# Interface review of an antibody Fv against ribonuclease VapC

The target was ribonuclease VapC from the Terrabacteria group: MKGLLDTSVFVAREQERPLGALPEDNAVSVITVGELRLGVLMSDDPDDRARRLATVTDVEREFEVIPIDERVVREFARLVAAARRAGRRPATTDALIAATAAAHGLTIYTQNAGFRLFASIDVVIV

Starting Fv (chains H: and L:, each numbered sequentially; target residues carry no prefix): VH: DVKLVESGGGLVKLGGSLKLSCAASGFTLSDYGLSWVRQTPEKRLELVAVILEDGNEIYYPDTVKGRFTISRDNAQNTLYLQMSSLKSEDTALYYCARDDLDGSYAMAYWGQGTTLTVSS VL: DVVMTQTPLSLPVSLGDQASISCRSSQSLLISYFDNNLHWYLQKPGQSPKLLIYKASNRASGVPDRFSGSGSGTDFTLKISRVEAEDLGVYFCSQNLNTPTTFGGGTKLEIK

Computed backbone of the complex, before any changes:
Amino acid sequence: MKGLLDTSVFVAREQERPLGALPEDNAVSVITVGELRLGVLMSDDPDDRARRLATVTDVEREFEVIPIDERVVREFARLVAAARRAGRRPATTDALIAATAAAHGLTIYTQNAGFRLFASIDVVIV
Amino acid sequence: DVKLVESGGGLVKLGGSLKLSCAASGFTLSDYGLSWVRQTPEKRLELVAVILEDGNEIYYPDTVKGRFTISRDNAQNTLYLQMSSLKSEDTALYYCARDDLDGSYAMAYWGQGTTLTVSS
Amino acid sequence: DVVMTQTPLSLPVSLGDQASISCRSSQSLLISYFDNNLHWYLQKPGQSPKLLIYKASNRASGVPDRFSGSGSGTDFTLKISRVEAEDLGVYFCSQNLNTPTTFGGGTKLEIK
Repeated sequence: MKGLLDTSVFVAREQERPLGALPEDNAVSVITVGELRLGVLMSDDPDDRARRLATVTDVEREFEVIPIDERVVREFARLVAAARRAGRRPATTDALIAATAAAHGLTIYTQNAGFRLFASIDVVIV
Repeated sequence: DVKLVESGGGLVKLGGSLKLSCAASGFTLSDYGLSWVRQTPEKRLELVAVILEDGNEIYYPDTVKGRFTISRDNAQNTLYLQMSSLKSEDTALYYCARDDLDGSYAMAYWGQGTTLTVSS
Repeated sequence: DVVMTQTPLSLPVSLGDQASISCRSSQSLLISYFDNNLHWYLQKPGQSPKLLIYKASNRASGVPDRFSGSGSGTDFTLKISRVEAEDLGVYFCSQNLNTPTTFGGGTKLEIK
């Protein structure tokens, strides 16, 4: 089973929060890499900035980074439309990560319960 | 407009049972995360049950697990809390609450509450 | 369970004063670098709780801009820039990152 790890997994490790079991084979969305790099650029504390840089560097080296392509964009439109019809307004970045999972048949592993807004996506809270 | 109205509270003897209702209007119950939260006589707030959208996940804290059951009736747009084996520490004002639109699951809407008193 | 600790328990103020309420969690609530699963509620006398601030710093609909939330990780603050009579009541912080959702013990904002 291949997982898609979202940003919250890596933040949890930096914050020393407990994490549940992760699968042995994982990928990340390019959106997660973007969020991790934004965290580096927005950090004012040198020690936090260095830690965050180490995190994103390790992520880019260790994981397949899945881009946003036309297939992902079609899944994004489908997932956001379904969520909005159910009265929800999901974050765009979360929706793009969920669309990546849908397009590639991956399960999302996350501490962010907001991913449950997306119908037909397998989400494991860790 | 979103409304939640709890009912069914009352005086119950130790070990007894009671079913609370929360009538929802202005939204479809199954599309949202819903909670029962109680406020003790000491004014502390405690979660007692959660049911997520579509009923796929239900959570109870250990203090009520096995004694309380959350459920919903989509046809009547009503949330329920079935309580059994009631203890004196279950005496509280019981609220139902609905989450927010953006997936934060903050409790954006609360009812007015219904009181349960457990007497010895 | 994640323990939420509020200080002070009681906060007497004069109308027009700035008020500041602290909330500390036993575990980091930072879910992403910019989001924390920390929420603030106000319970006015005789009323149910009402969502005031969500995700640490976002005002709920209809909440005046004199209310602001700040903080990240384990330490959070709610500020009221100029206290009005309608702001009196009990303020609760809450986390919903880890099941079960837990609440702080409350801070009573009162006159004097």

All structures and binding changes were predicted by computer, and none was measured in the lab.

## The R88 loop and the helices facing CDR-L1

Step 1 made H:Y32->H in CDR-H1, where the tyrosine lay against R88. The variant was predicted to engage the target about as strongly as the starting design, which remained the incumbent. The histidine found no steady partner, R88 lost its bonds to H:E53, H:D99 and H:D100, and H:L101 reached G87. That network around R88 therefore seemed dispensable.

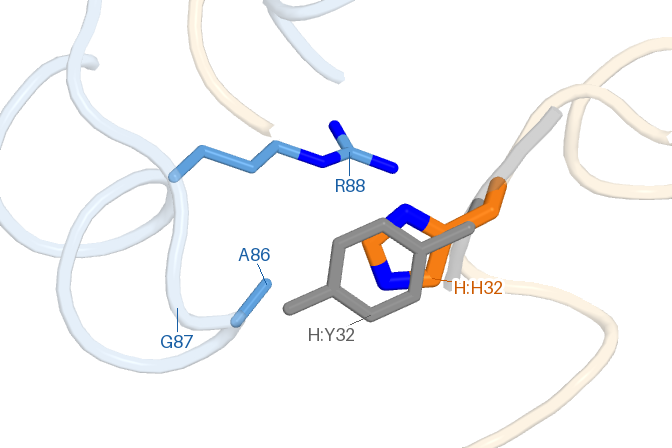
H:Y32->H near A86, G87 and R88, with the old side chain gray, the new one orange and target residues blue. Dashes in these pictures mark polar contacts in a single prediction; the discussion ignores those that don't recur across predictions.

Step 2 combined H:D31->V, H:D102->W, L:L29->Q and L:I31->F. H:D31 had touched A86 and R88, and L:I31 had rested against S8, Q111 and N112; H:D102 only grazed R89 and L117, and L:L29 grazed R17. With these mutations, predicted affinity fell sharply. The variant could not be placed confidently on the target, so no contacts explained the loss.

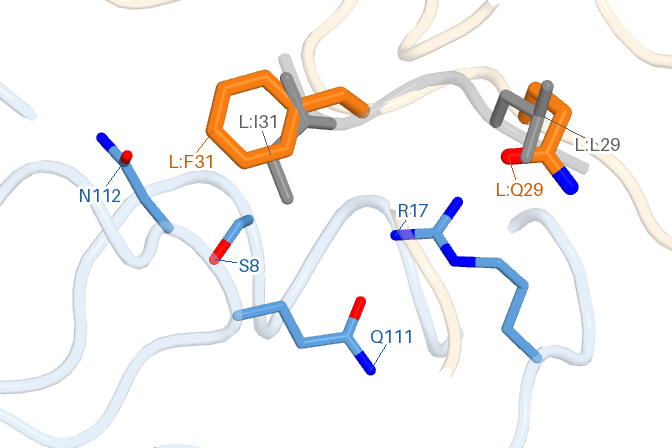
L:I31->F and L:L29->Q with target residues S8, R17, Q111 and N112.

Step 3 altered CDR-L1 with L:Q27->L, L:L30->F, L:Y33->F and L:F34->D. L:Q27 had met R17, and L:L30 had met V11, Q15 and R17. L:Y33 had sat among V11, E14, L36, G39 and R52, hydrogen-bonding to E14, while L:F34 covered L38 and M42. The set was a large setback for predicted binding. The first two positions kept their partners, but L:F33 touched only L38 and L:D34 held nothing steadily. Losing the hydroxyl and putting a charge beside hydrophobic residues were plausible causes, though neither was isolated.

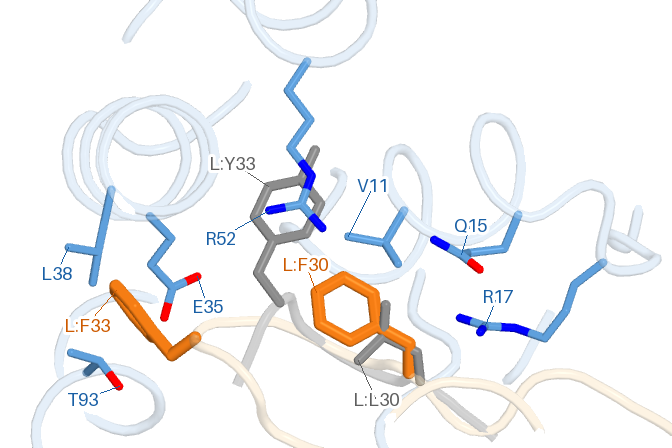
L:Y33->F and L:L30->F with target residues including V11, Q15, R17 and L38.

Step 4 introduced H:D31->N, H:Y105->F, L:L29->R and L:S32->V. H:D31 had contacted A86 and R88, and H:Y105 had leaned on A113, while L:L29 and L:S32 brushed R17 and V11, respectively. The variant was modelled to engage the target far less strongly than the incumbent. No reliable complex emerged, leaving the cause unresolved.

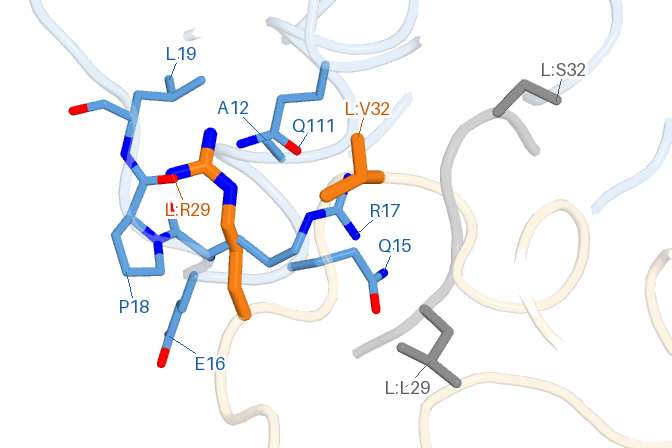
L:L29->R and L:S32->V, laid onto the earlier pose, near Q15, R17, P18 and Q111.

Step 5 brought together H:E53->N, H:D100->E, H:Y105->L and L:F34->L. R88 had formed a salt bridge with H:E53 and a backbone hydrogen bond with H:D100; H:Y105 had touched A113, and L:F34 had touched L38 and M42. Computed affinity was roughly preserved, and the incumbent stayed. H:N53 gave up the salt bridge, while the other three kept their partners. Elsewhere, H:L101 gained contacts with R88 and R89, and several light-chain contacts shifted. Leucine apparently supplied enough hydrophobic surface to replace both rings in this combination.

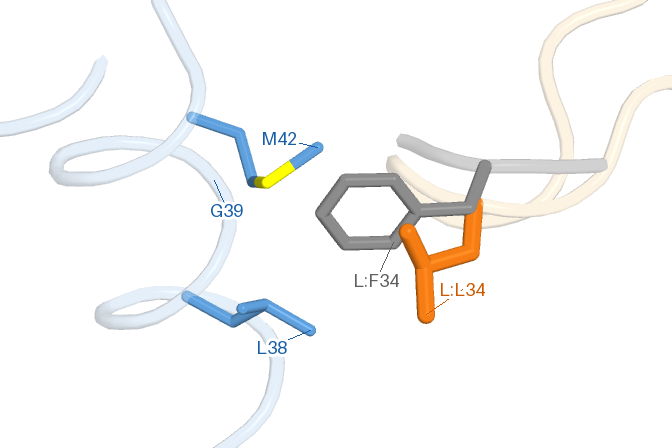
L:F34->L beside target residues L38, G39 and M42.

## The A86 contact and the heavy-chain rim

Step 6 made H:D31->N alone, where the aspartate had rested on A86 and shared a backbone hydrogen bond with R88. It was an improvement for predicted binding and was carried forward. Asparagine kept both contacts and added a hydrogen bond to the A86 backbone. Its amide can donate to a carbonyl, as a charged aspartate cannot, which likely explained the gain. H:L101 also settled against R89, and L:F34 against G39.

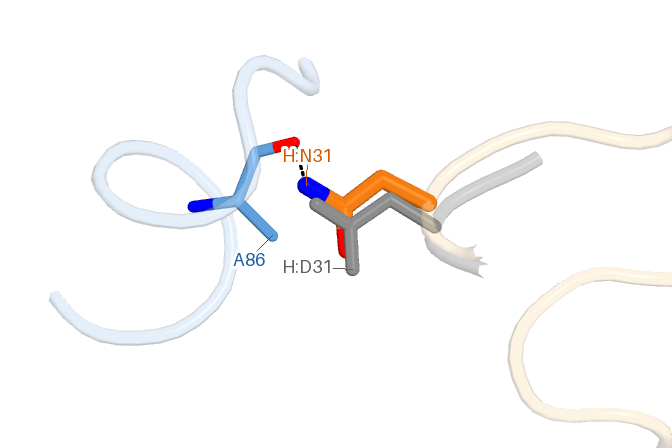
H:D31->N beside target residue A86.

Step 7 tried H:N56->Y at a CDR-H2 position with no stable target contact. The variant was predicted to engage the target less strongly than the incumbent. Tyrosine found no partner either, so the contacts did not explain the decline.

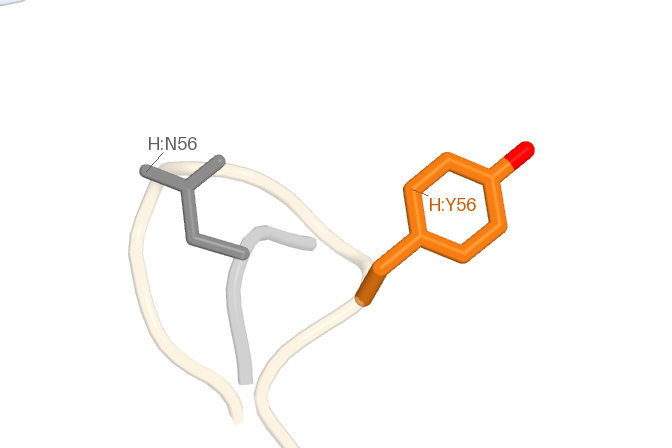
H:N56->Y, with the old binder laid onto the new pose and no target residue close enough to draw.

Step 8 combined H:N31->G, H:Y32->R, L:F34->V and L:L97->F. H:N31 and H:Y32 had hydrogen-bonded to the backbones of A86 and G87, respectively, and both met R88. L:F34 had covered L38, G39 and M42, and L:L97 had touched R17. Expected affinity dropped steeply. The first three positions retained only glancing contacts, L:F97 switched to Q111, and H:D100 lost its bond to R88. Loosening two separate patches at once probably contributed.

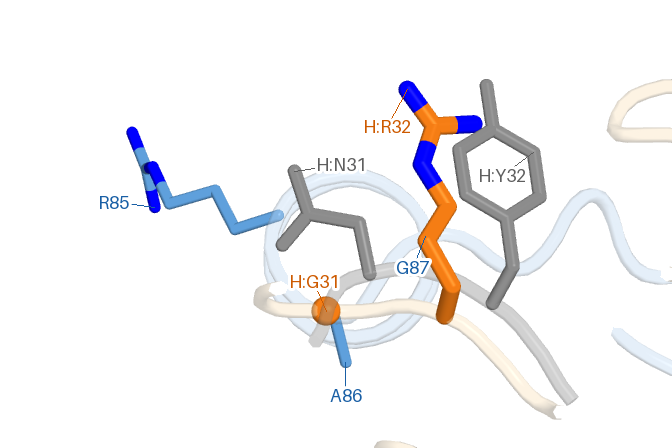
H:N31->G and H:Y32->R near R85, A86 and G87, with the old binder laid onto the new pose.

## CDR-L1 at V11 and the CDR-H2 flank

Step 9 made L:S32->W, where serine had only skimmed V11. This was a major setback for modelled binding. Tryptophan reached E35 and L38, while L:F34 lost G39. The bulky ring may have disturbed the loop's fit against the helix, at a cost its new contacts could not repay.

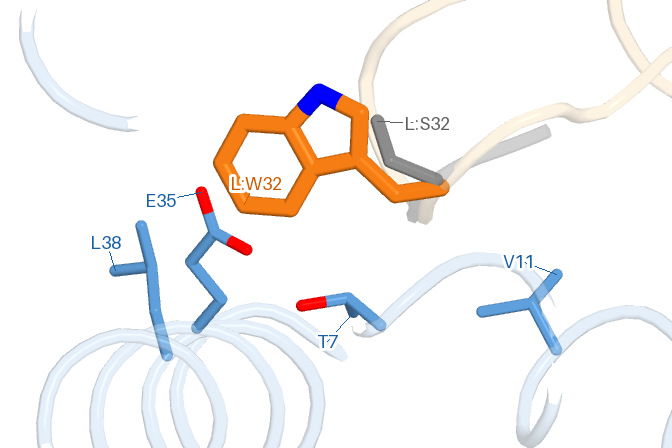
L:S32->W among target residues T7, V11, E35 and L38.

Step 10 introduced H:N56->V, again replacing the asparagine that lacked a steady partner. The variant was computed to bind less strongly than the incumbent. Valine made no lasting contact either. With two different replacements disfavored, asparagine perhaps supported the shape of CDR-H2, though the contacts could not show this.

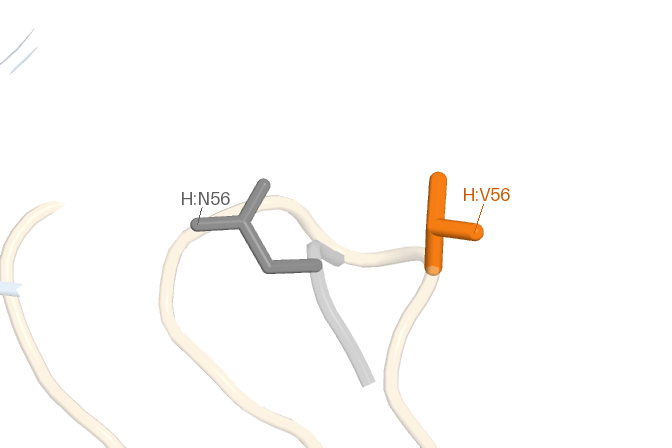
H:N56->V, with the old binder laid onto the new pose and no target residue within drawing range.

Step 11 tried L:L30->W, where leucine had lain against V11 and Q15 and shared a backbone hydrogen bond with R17. Predicted affinity declined. Tryptophan kept the same partners, so no lost contact accounted for it; a large, rigid ring may simply have fitted less well.

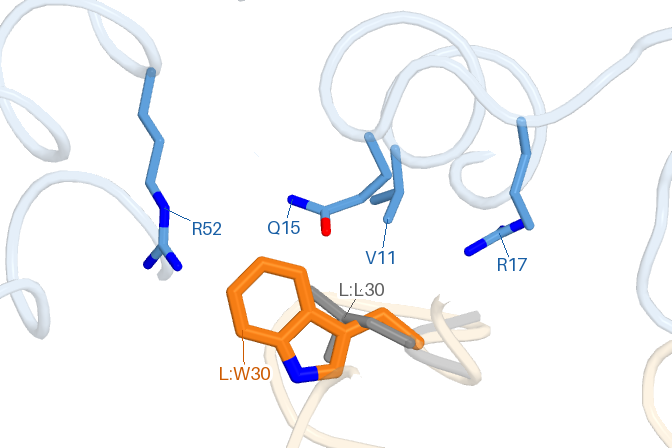
L:L30->W with target residues V11, Q15, R17 and R52.

Step 12 made H:L52->Y, where leucine had leaned on R116. The change was neutral for predicted binding and was not kept. Tyrosine rested on the same arginine, suggesting that this site had room for a ring but gained little from it.

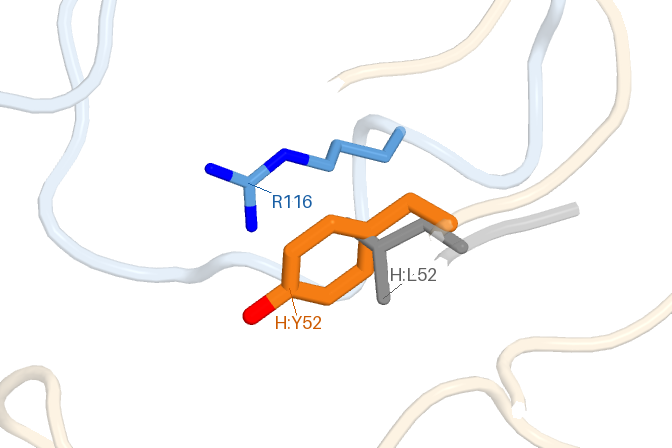
H:L52->Y beside target residue R116.

## CDR-H3 along R89 and A113

Step 13 introduced H:L101->G. The leucine had lain against R89 and made backbone hydrogen bonds with R88 and R89. The variant was predicted to engage the target more strongly than the incumbent, and replaced it. Glycine kept the backbone pairing with R89, and H:D100 gained a salt bridge and a backbone hydrogen bond to that arginine. R88 lost its salt bridges to H:E53 and H:D99 and its packing with H:Y32. Removing the side chain plausibly gave H:D100 the room or flexibility to reach R89.

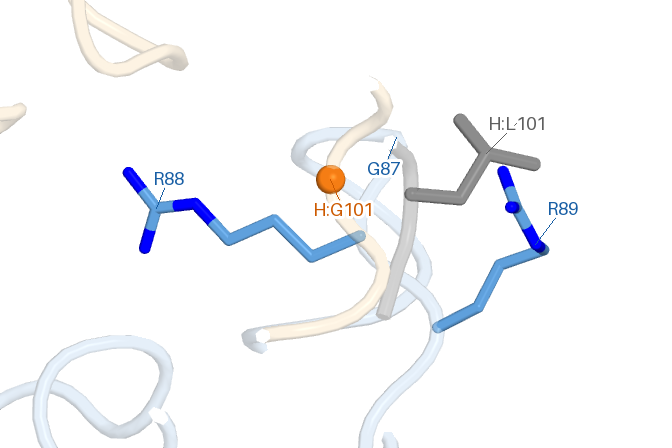
H:L101->G beside target residues G87, R88 and R89.

Step 14 combined H:Y32->N, H:E57->Y, H:D102->W and H:Y105->I. H:Y32 had bonded to the G87 backbone, H:E57 had formed a salt bridge with R116, H:D102 had grazed R89 and L117, and H:Y105 had touched A113. Modelled affinity fell a long way. H:N32 and H:Y57 held no steady partners, H:I105 kept A113, and H:W102 lay against R89. H:D100 lost both bonds to R89, and H:N31 lost its bond to A86. The loss of these polar links probably mattered, but no single mutation could be blamed.

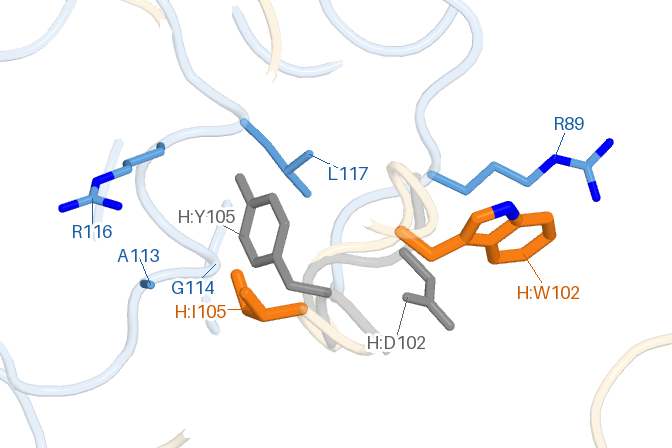
H:D102->W and H:Y105->I with target residues R89, A113, G114, R116 and L117.

## CDR-H2 at R88 and CDR-L1 at Q15

Step 15 made H:E53->D, where glutamate now rested on R88 without a salt bridge. It was a neutral change for computed binding, and the incumbent stayed. Aspartate restored the bridge, again suggesting that this charge pair counted for little by itself.

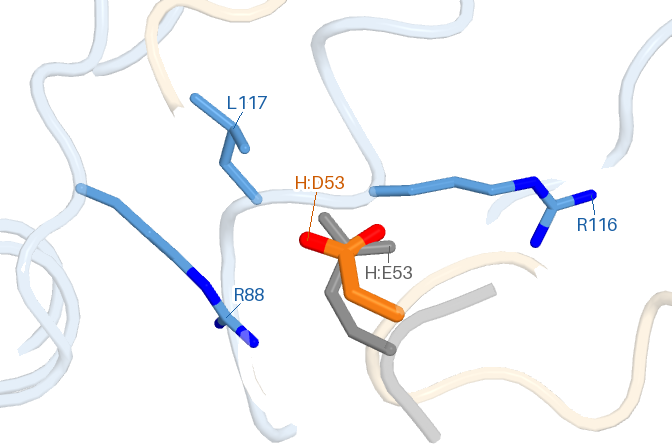
H:E53->D near target residues R88, R116 and L117.

Step 16 joined H:E53->D with H:D54->S, H:G55->K and L:L30->M. H:E53 had touched R88, H:D54 and H:G55 had no stable partners, and L:L30 had met V11, Q15 and R17. The variant was predicted to engage the target more strongly than the incumbent, and all four mutations were kept. H:D53 formed a salt bridge with R88, H:S54 and H:K55 made no steady contact, and L:M30 retained leucine's partners. Since H:E53->D alone had been neutral, the gain presumably needed at least one other mutation, but the contacts did not reveal which.

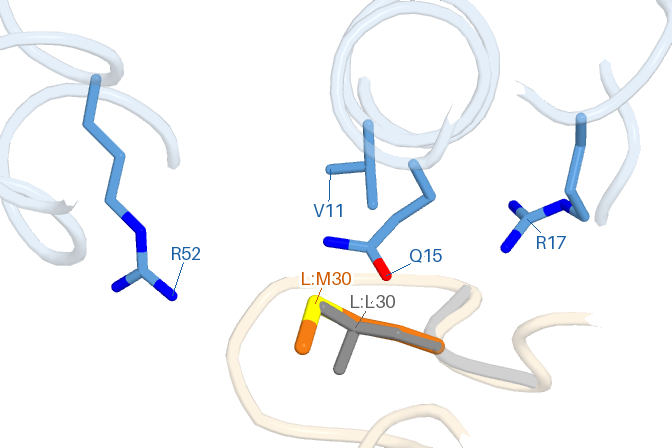
L:L30->M with target residues V11, Q15, R17 and R52.

## The whole interface

The best design carried H:D31->N, H:E53->D, H:D54->S, H:G55->K, H:L101->G and L:L30->M. Its interface was modelled confidently, and its predicted binding was far better than that of the start.

Final Fv: VH: DVKLVESGGGLVKLGGSLKLSCAASGFTLSNYGLSWVRQTPEKRLELVAVILDSKNEIYYPDTVKGRFTISRDNAQNTLYLQMSSLKSEDTALYYCARDDGDGSYAMAYWGQGTTLTVSS VL: DVVMTQTPLSLPVSLGDQASISCRSSQSLMISYFDNNLHWYLQKPGQSPKLLIYKASNRASGVPDRFSGSGSGTDFTLKISRVEAEDLGVYFCSQNLNTPTTFGGGTKLEIK

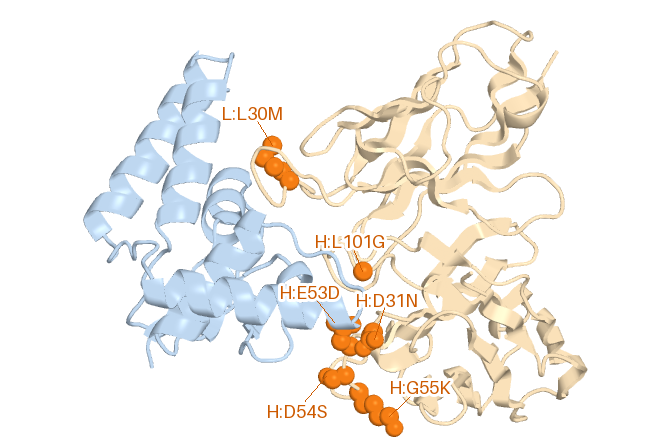
The final complex, with the target pale blue, the binder pale orange and side chains that differ from the start as orange spheres.

On the light chain, the predictions favored a largely hydrophobic CDR-L1 against the target's helices. L:Y33 offered its hydroxyl to E14, L:I31 sat by S8, Q111 and N112, and leucine or methionine at L:30 covered V11 and Q15. At L:34, phenylalanine suited L38 and M42, with leucine tolerated in one combination.

On the heavy chain, they favored polar complements to the stretch from A86 to R89: an amide donor at H:31, and glycine at H:101 beside an acidic H:D100 that paired with R89. H:E57 at R116 and a hydrophobic H:105 at A113 persisted in every incumbent, whereas salt bridges to R88 appeared optional.

The predictions disfavored tryptophan at L:30 or L:32, and tyrosine or valine in place of H:N56. Combinations that stripped the contacts of L:Y33, L:F34 or H:E57 also fared badly, although those effects were never isolated. No single mutation to a bulkier side chain improved predicted binding.